Target, a GNAT family acetyltransferase from Pseudomonadota: MSFYGHSDFDYPIAFEGYVATTFAEYVIDPKPRNRLWMVEDEQGLVGTIGVMDRGDSAQLRWFSVRPDWRENNLGNFLFGAAMEYIQENDFQKAWLSTFSESEIAVALYKRRGFRIMVETDVEIGGKNYREIVMEKSFLT

Starting design, a 68-residue minibinder: MKKIKSKYGEYDLSKLSKEELIEVFEKAGKLHSEVVEDAEKNGEDYDPQLKLAIGFLEELIEFLKSIQ

The two are predicted to dock like this:
């Protein structure tokens, strides 16, 4: 089953097919609304978030903050910048995939108006996880 | 390939060269790895999506390097 959840409806059964499709989107024919935010200090990259154009929707990806910067509210800053971009660039909704075990991240997304749309049990490396798709719509 | 010098940047990935994309993806992969390694070292839980992202970025970087 799809490792990234069923929000990727065209995901082939094999992981390799998903990777090949993604390579085409990033490398061969990247969409002009794709965007990446990065914050660096003298030691290197401290935080990222990305937006991928999925047509009517924007997918948030690669959201990560280095542990020594977490108490500087960098996560909220990056998430806010990405959401502002999404709202200003004609997307109908924003969505992301994560795991319900990521309670802090899920709480952040809920505070930002995201709600859980889909939950799927997946097995990764012999362990069971609850993958979730969360979505925020800008239209009714 | 132009080095990123600012503390904050926004990037249109469609405008980056292959070498710039590799650099960006390597930096992102290193960050995600540092987050996972820190959590594992301290016996803390982390979002499994981070490990998936690391694997995905590694394959994307390998692909980009293979078409040189």
């Amino acid at each position: 089953m799809s490792f990234y959840g069923h929000s990727d409806f065209d995901y082939p059964i094999a992981f390799e097919g998903y990777v090949a499709t993604t390579f085409a989107e990033y490398v061969i024919d990247p969409k002009p609304r794709n965007r990446l935010w990065m914050v660096e200090d003298e030691q290197g990259l401290v935080g990222t978030i990305g937006v991928m154009d999925r047509g009517d929707s924007a997918q948030l990806r690669w959201f990560s903050v280095r542990p020594d910067w977490r108490e500087n509210n960098l996560g909220n800053f990056l998430f806010g910048a990405a959401m502002e971009y999404i709202q200003e660039n004609d997307f109908q909704k924003a969505w992301l995939s994560t795991f319900s075990e990521s309670e802090i991240a899920v709480a952040l997304y809920k505070r930002r108006g995201f709600r859980i749309m889909v939950e799927t049990d997946v097995e990764i490396g012999g362990k069971n996880y609850r993958e979730i798709v969360m979505e925020k719509s800008f239209l009714t | 390939m132009k080095k990123i010098k600012s503390k904050y940047g926004e990037y249109d990935l469609s405008k980056l060269s292959k070498e710039e994309l590799i650099e960006v993806f390597e930096k992102a992969g290193k960050l995600h790895s540092e987050v996972v390694e820190d959590a594992e070292k301290n016996g803390e839980d982390y979002d499994p999506q981070l490990k998936l992202a690391i694997g995905f970025l590694e394959e994307l970087i390998e692909f980009l390097k293979s078409i040189q």

The site combined an exposed strand with a largely aromatic surface. The binder's strand paired with target Leu36, Met38 and Glu40 through backbone hydrogen bonds. Its first helix lay across target Leu36, Leu45 and Trp62, and its second ran from target Phe99 toward Phe23 and Tyr26. All structures and binding outcomes here were computed, and none was measured.

Step 1 made p.Asp12Glu + p.Lys51Glu in the starting design, the initial running best. Binder Asp12, on the strand, grazed target Pro32, Asn34 and Arg35, while Lys51, on the second helix, had no lasting contact. The predicted affinity far exceeded that of the running best, and both substitutions were kept. Neither new side chain added contacts, but binder Leu13 gained a backbone hydrogen bond to target Asn34 and rested against Asn34 and Arg35. Longer strand pairing may have helped, though neither substitution could be credited alone.

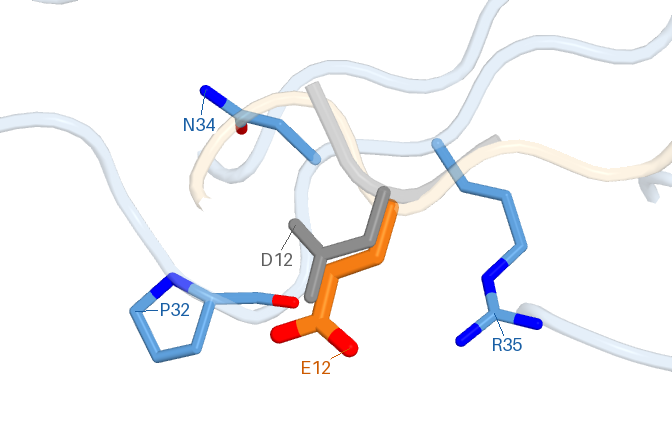
Binder p.Asp12Glu, with the old side chain gray, the new one orange, and target Pro32, Asn34 and Arg35 blue. Dashes in these pictures mark polar contacts in a single prediction; the text goes by what most predictions agree on, which may be fewer bonds.

Step 2 made p.Ala28Ile in the first helix, where alanine only brushed target Leu45. The variant showed better predicted binding and became the running best. Isoleucine reached target Leu36, Thr48 and Trp62, so its branched hydrocarbon probably filled space that a methyl group had left empty.

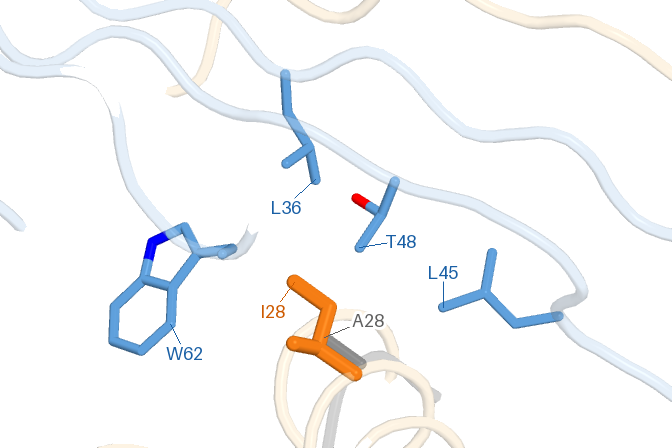
Binder p.Ala28Ile among target Leu36, Leu45, Thr48 and Trp62.

Step 3 made p.Glu12Asp + p.Phe63Tyr. Binder Glu12 now rested on target Pro32, and Phe63, in the second helix, on target Phe23. Once these were made, the binder was expected to grip more loosely than the running best, and they were dropped. Tyrosine kept the Phe23 contact, but aspartate scarcely reached Pro32, and the backbone bond to target Asn34 vanished. This suggested that Glu12 supported the strand pairing, although the added hydroxyl could also have hurt.

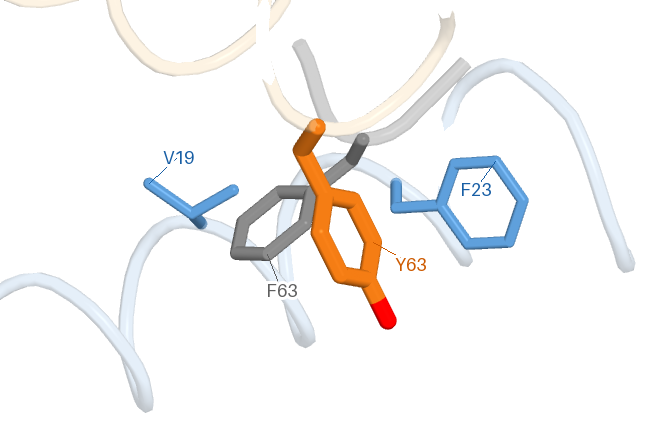
Binder p.Phe63Tyr beside target Val19 and Phe23.

Step 4 made p.Glu59Val in the second helix, where glutamate touched target Phe15. It was computed to be roughly binding-neutral and was not retained. Valine touched both Phe15 and Val19 of the target, so extra hydrophobic contact here apparently counted for little.

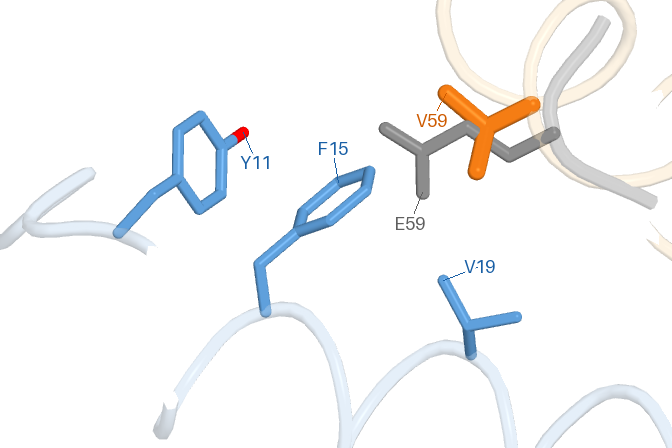
Binder p.Glu59Val near target Tyr11, Phe15 and Val19.

Step 5 made p.Glu12Asp + p.Ile28Met + p.Val35Ile + p.Pro48Glu. In that order, the old residues touched target Pro32, sat among Leu36, Thr48 and Trp62, skimmed the region around Val65, and leaned on Phe99 and Tyr129. The modelled affinity trailed that of the running best, which stood. The binder shifted, its Asp12 and Glu48 forming salt bridges with target Arg35 and Lys127, and its Ile35 meeting target Ser64 and Val65. Binder Met28, however, kept only target Trp62, and the Asn34 bond was lost. These losses plausibly outweighed the new charge pairs.

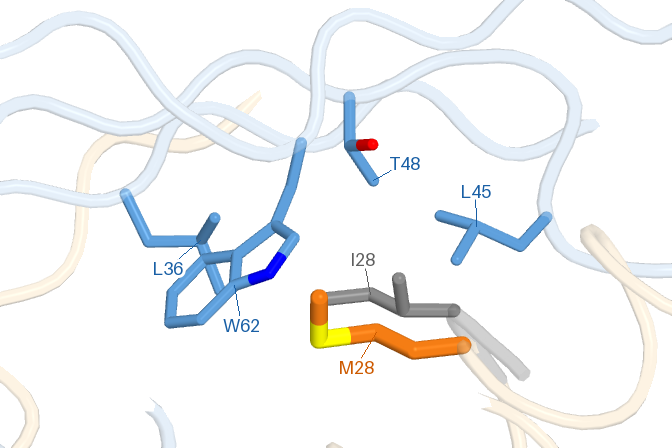
Binder p.Ile28Met among target Leu36, Leu45, Thr48 and Trp62.

Step 6 made p.Ala53Glu in the second helix, where alanine lay against target Trp62. The variant showed better computed binding and was carried forward. Glutamate kept that contact and formed a salt bridge with target Arg61, while binder His32 gained a hydrogen bond to target Ser64. The likely benefit was a complementary charge added without giving up the tryptophan.

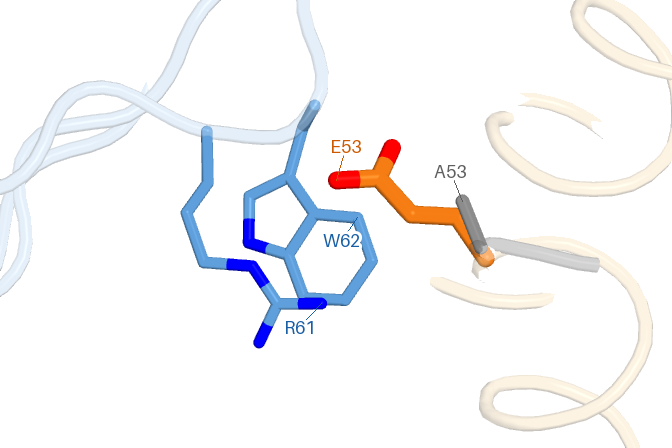
Binder p.Ala53Glu beside target Arg61 and Trp62.

Step 7 made p.Glu53Ile + p.Phe56Trp. Binder Glu53 engaged target Arg61 and Trp62, and Phe56, a helical turn away, touched target Val19, Thr22, Phe23 and Trp62. With both made, the predicted grip was looser than that of the running best, and the pair was discarded. Isoleucine retained Trp62 but could not form the salt bridge, and the new tryptophan merely grazed target Tyr11, Phe15 and Tyr18. The lost charge, an oversized ring, or both could have been responsible.

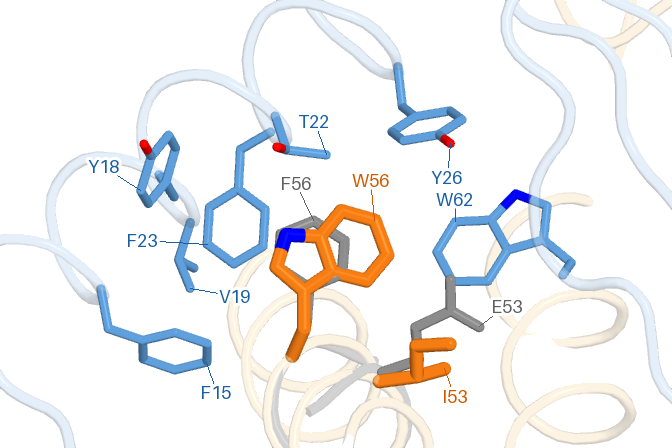
Binder p.Glu53Ile + p.Phe56Trp with target Phe15, Tyr18, Val19, Thr22, Phe23, Tyr26 and Trp62.

Step 8 made p.Leu57Trp at another second-helix residue touching target Trp62. It was a large predicted loss for binding and was rejected. The new ring still met Trp62, but binder Glu53 no longer lay against that residue, and binder Ile28 lost target Thr48. The bulky indole probably crowded its neighbours.

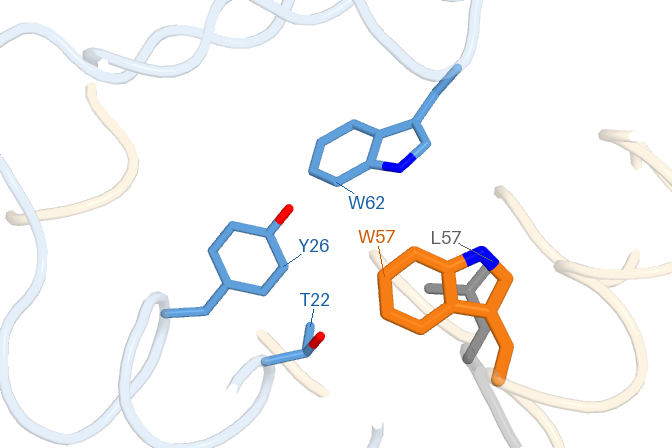
Binder p.Leu57Trp near target Thr22, Tyr26 and Trp62.

Step 9 made p.Lys5Phe + p.Tyr11Val. Binder Lys5, in a loop, skimmed target Glu40, Asp41 and Glu42, while binder Tyr11 paired with the backbone of target Leu36 and covered Leu36 and Met38. The predicted affinity fell far below that of the running best, and neither was kept. Phenylalanine made only glancing contacts. Valine preserved its backbone bond but lost Met38, and the bond to target Asn34 also disappeared. Reduced cover of the strand may have mattered, as may removing a positive charge near acidic residues.

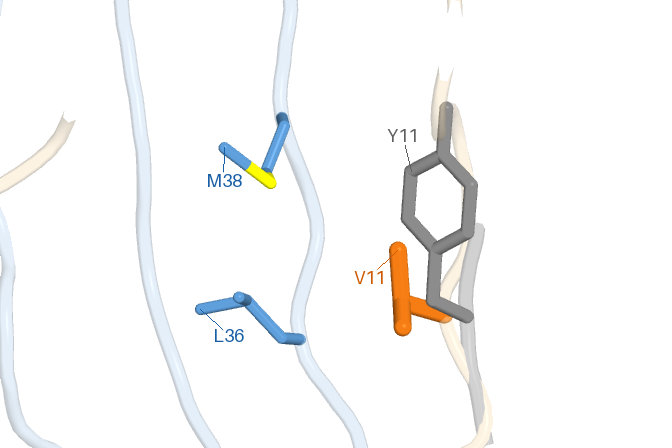
Binder p.Tyr11Val beside target Leu36 and Met38.

Step 10 made p.Ile4Gln + p.Gly9Ser + p.Ser14Ala + p.Leu52Ile. Binder Ile4 had no stable partner, Gly9 paired with the backbone of target Met38, Ser14 touched target Pro30, and Leu52 touched target Phe99. The variant showed better modelled binding, and all four were carried forward. The first three positions behaved as before, whereas Ile52, in the second helix, added target Phe3 and Ile124. Binder Leu21 also gained target Tyr26. Broader hydrophobic contact was a plausible cause, but no substitution was tested alone.

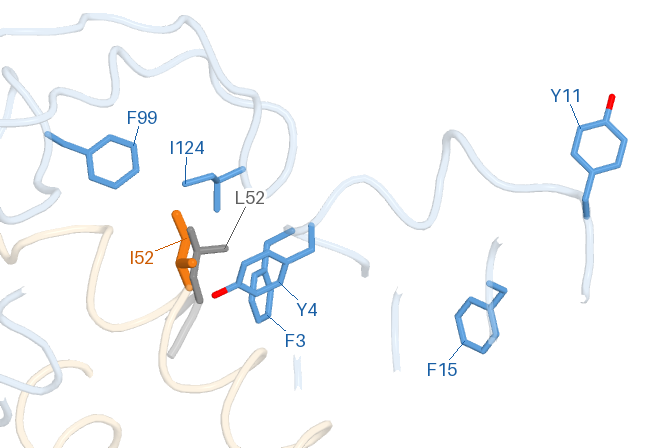
Binder p.Leu52Ile among target residues including Phe3, Tyr4, Phe99 and Ile124.

Step 11 made p.Glu10Gln + p.Leu13Met + p.Glu34Met + p.Glu59Met. Binder Glu10 formed a salt bridge with target Arg35 and lay on Trp37, and binder Leu13 touched target Asn34, Leu36 and Trp62. In the binder's helices, Glu34 grazed target Arg66 and Glu59 touched target Phe23. Once these were made, the binder was expected to grip about as tightly as the running best, which remained. Gln10 hydrogen-bonded to target Arg35 and Trp37, Met13 exchanged target Trp62 for Tyr26, Arg35 and Met52, and the other methionines lay on target Arg66 and Phe23. The exchanges may simply have balanced.

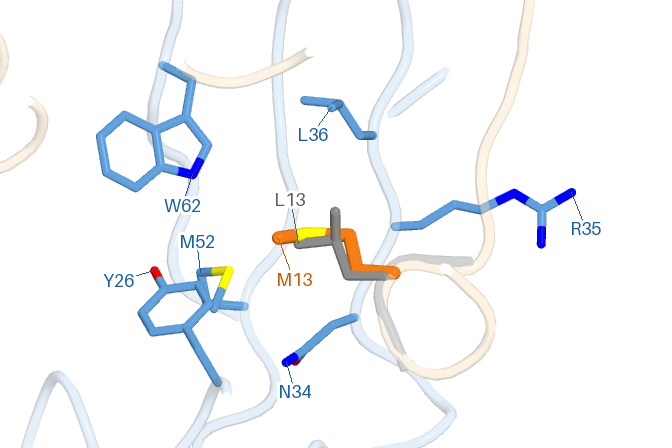
Binder p.Leu13Met with target Tyr26, Asn34, Arg35, Leu36, Met52 and Trp62.

Step 12 made p.Ala14Met in the loop after the strand, where alanine touched target Pro30. It was a computed loss for binding and was dropped. Methionine extended to target Lys31 and Pro32, but binder Phe56 lost target Tyr4 and Arg61. Accommodating a long side chain here perhaps disturbed the fit elsewhere.

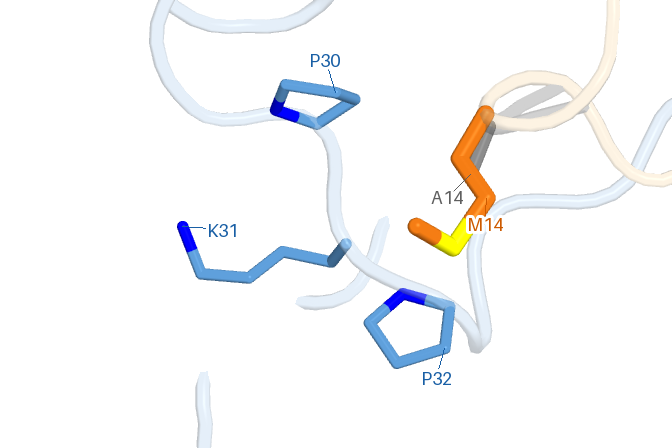
Binder p.Ala14Met beside target Pro30, Lys31 and Pro32.

Step 13 made p.Gln49Asp + p.Ile52Asp + p.Glu53Ala + p.Leu60Met along the second helix. Gln49 touched target Ser97 and Phe99; Ile52, target Phe3, Phe99 and Ile124; Glu53, target Arg61 and Trp62; and Leu60, target Phe23 and Tyr26. The computed affinity trailed that of the running best by a wide margin, and the set was discarded. Met60 kept its partners, but Asp49 retained only Phe99, Asp52 had no lasting contact, and Ala53 lost the salt bridge and hardly reached Trp62. Reversing step 6 probably contributed, as might placing a carboxylate against a hydrophobic patch.

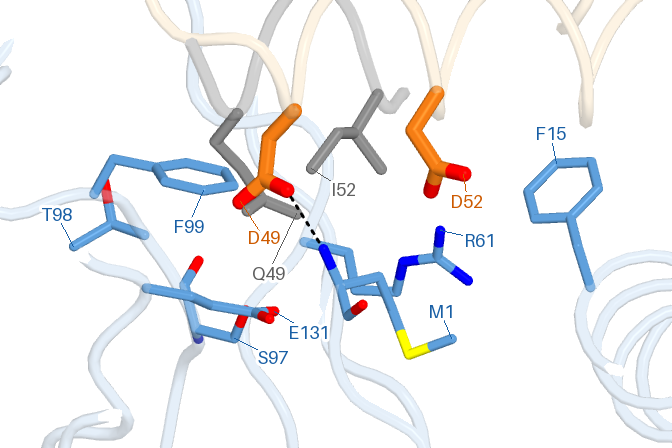
Binder p.Gln49Asp + p.Ile52Asp with target residues including Arg61, Ser97, Thr98 and Phe99.

Step 14 made p.Lys7Ile on the strand, where lysine paired with the backbone of target Glu40. The variant showed poorer predicted binding and was not kept. The backbone bond survived, so the local contacts did not explain the result. Losing a positive charge near Glu40 was one possibility.

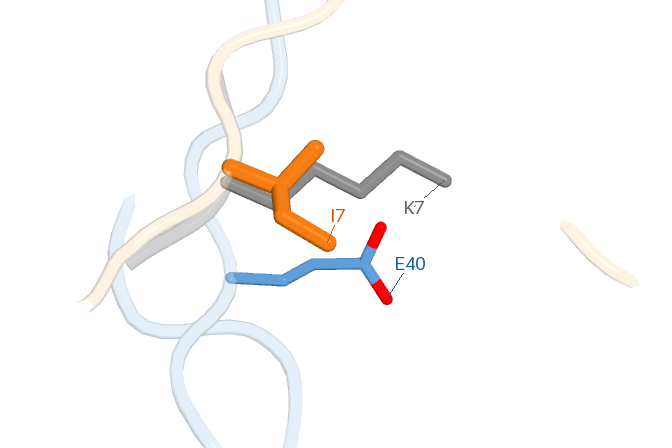
Binder p.Lys7Ile opposite target Glu40.

Step 15 made p.Leu60Phe, replacing a leucine that rested on target Phe23 and Tyr26. With this made, the modelled grip was looser than that of the running best, so leucine stayed. The ring kept both partners and added target Thr22, but binder Phe56 lost target Phe23. The binder's neighbouring rings may have competed for the same surface.

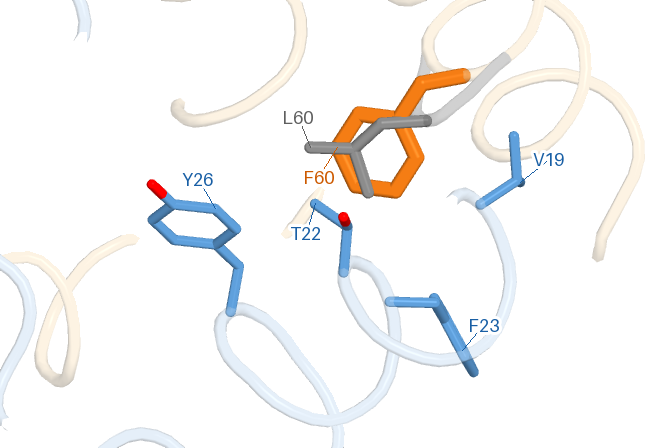
Binder p.Leu60Phe near target Val19, Thr22, Phe23 and Tyr26.

Step 16 made p.Leu13Phe + p.Leu21Thr + p.Val35Ile + p.Phe63Glu. In that order, the old residues sat among target Asn34, Leu36 and Trp62, touched Tyr26, skimmed Ser64 through Pro67, and covered Val19 and Phe23. The combination was a predicted loss for binding and was set aside. Binder Phe13 added target Tyr26 and Arg35, and Ile35 met target Ser64, but Thr21 had no steady partner and Glu63 lost target Val19. Polar replacements facing the target's hydrophobic helix may have cost more than the rest supplied.

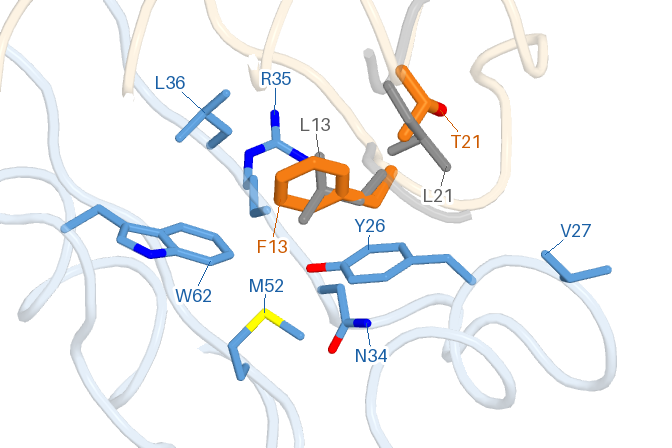
Binder p.Leu13Phe + p.Leu21Thr with target residues including Tyr26, Asn34, Leu36 and Trp62.

Step 17 made p.Pro48Ile at the start of the second helix, where proline leaned on target Phe99 and Tyr129. The predicted affinity about equalled that of the running best, and proline stayed. Isoleucine kept both partners, adding target Glu101 and a backbone hydrogen bond to Ser102. Binder Asp47 and Gln49 no longer lay against target Ser102 and Phe99, respectively, which perhaps offset those additions.

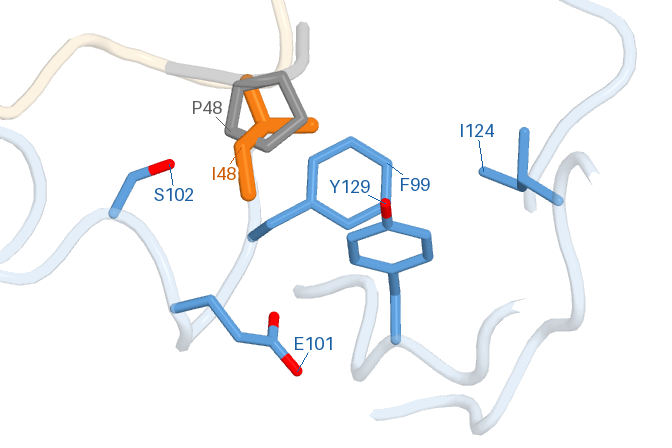
Binder p.Pro48Ile among target Phe99, Glu101, Ser102, Ile124 and Tyr129.

The best design overall came from step 10 and was predicted to bind far better than the start. It carried p.Ile4Gln + p.Gly9Ser + p.Asp12Glu + p.Ser14Ala + p.Ala28Ile + p.Lys51Glu + p.Leu52Ile + p.Ala53Glu, and its interface was modelled with confidence.

Final design: MKKQKSKYSEYELAKLSKEELIEVFEKIGKLHSEVVEDAEKNGEDYDPQLEIEIGFLEELIEFLKSIQ

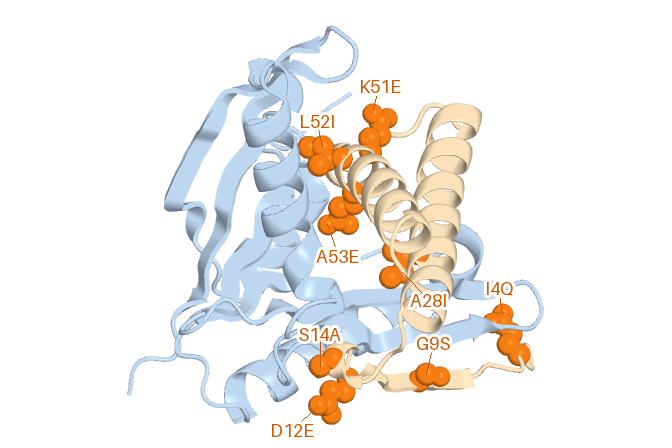
The final complex, with the target pale blue, the binder pale orange, and side chains that differ from the start as orange spheres.

The predictions favored a binder whose residues 7, 9, 11 and 13 paired with the target backbone from Glu40 to Asn34. Along that stretch they favored Lys7, Tyr11 and a small residue at 14, with Glu12 arriving alongside Glu51. On the helices, the clearest preferences were branched, hydrophobic Ile28 against target Leu36, Thr48 and Trp62, and acidic Glu53 opposite target Arg61. Combined substitutions also suggested keeping a hydrophobic residue at binder position 52 for target Phe99, and binder Leu21, Phe56 and Phe63 for the target helix bearing Phe23 and Tyr26. Binder positions 48 and 59 tolerated isoleucine and valine. The changes to avoid were larger rings in place of binder Leu57 or Leu60 and, less certainly, polar side chains on the hydrophobic contact face.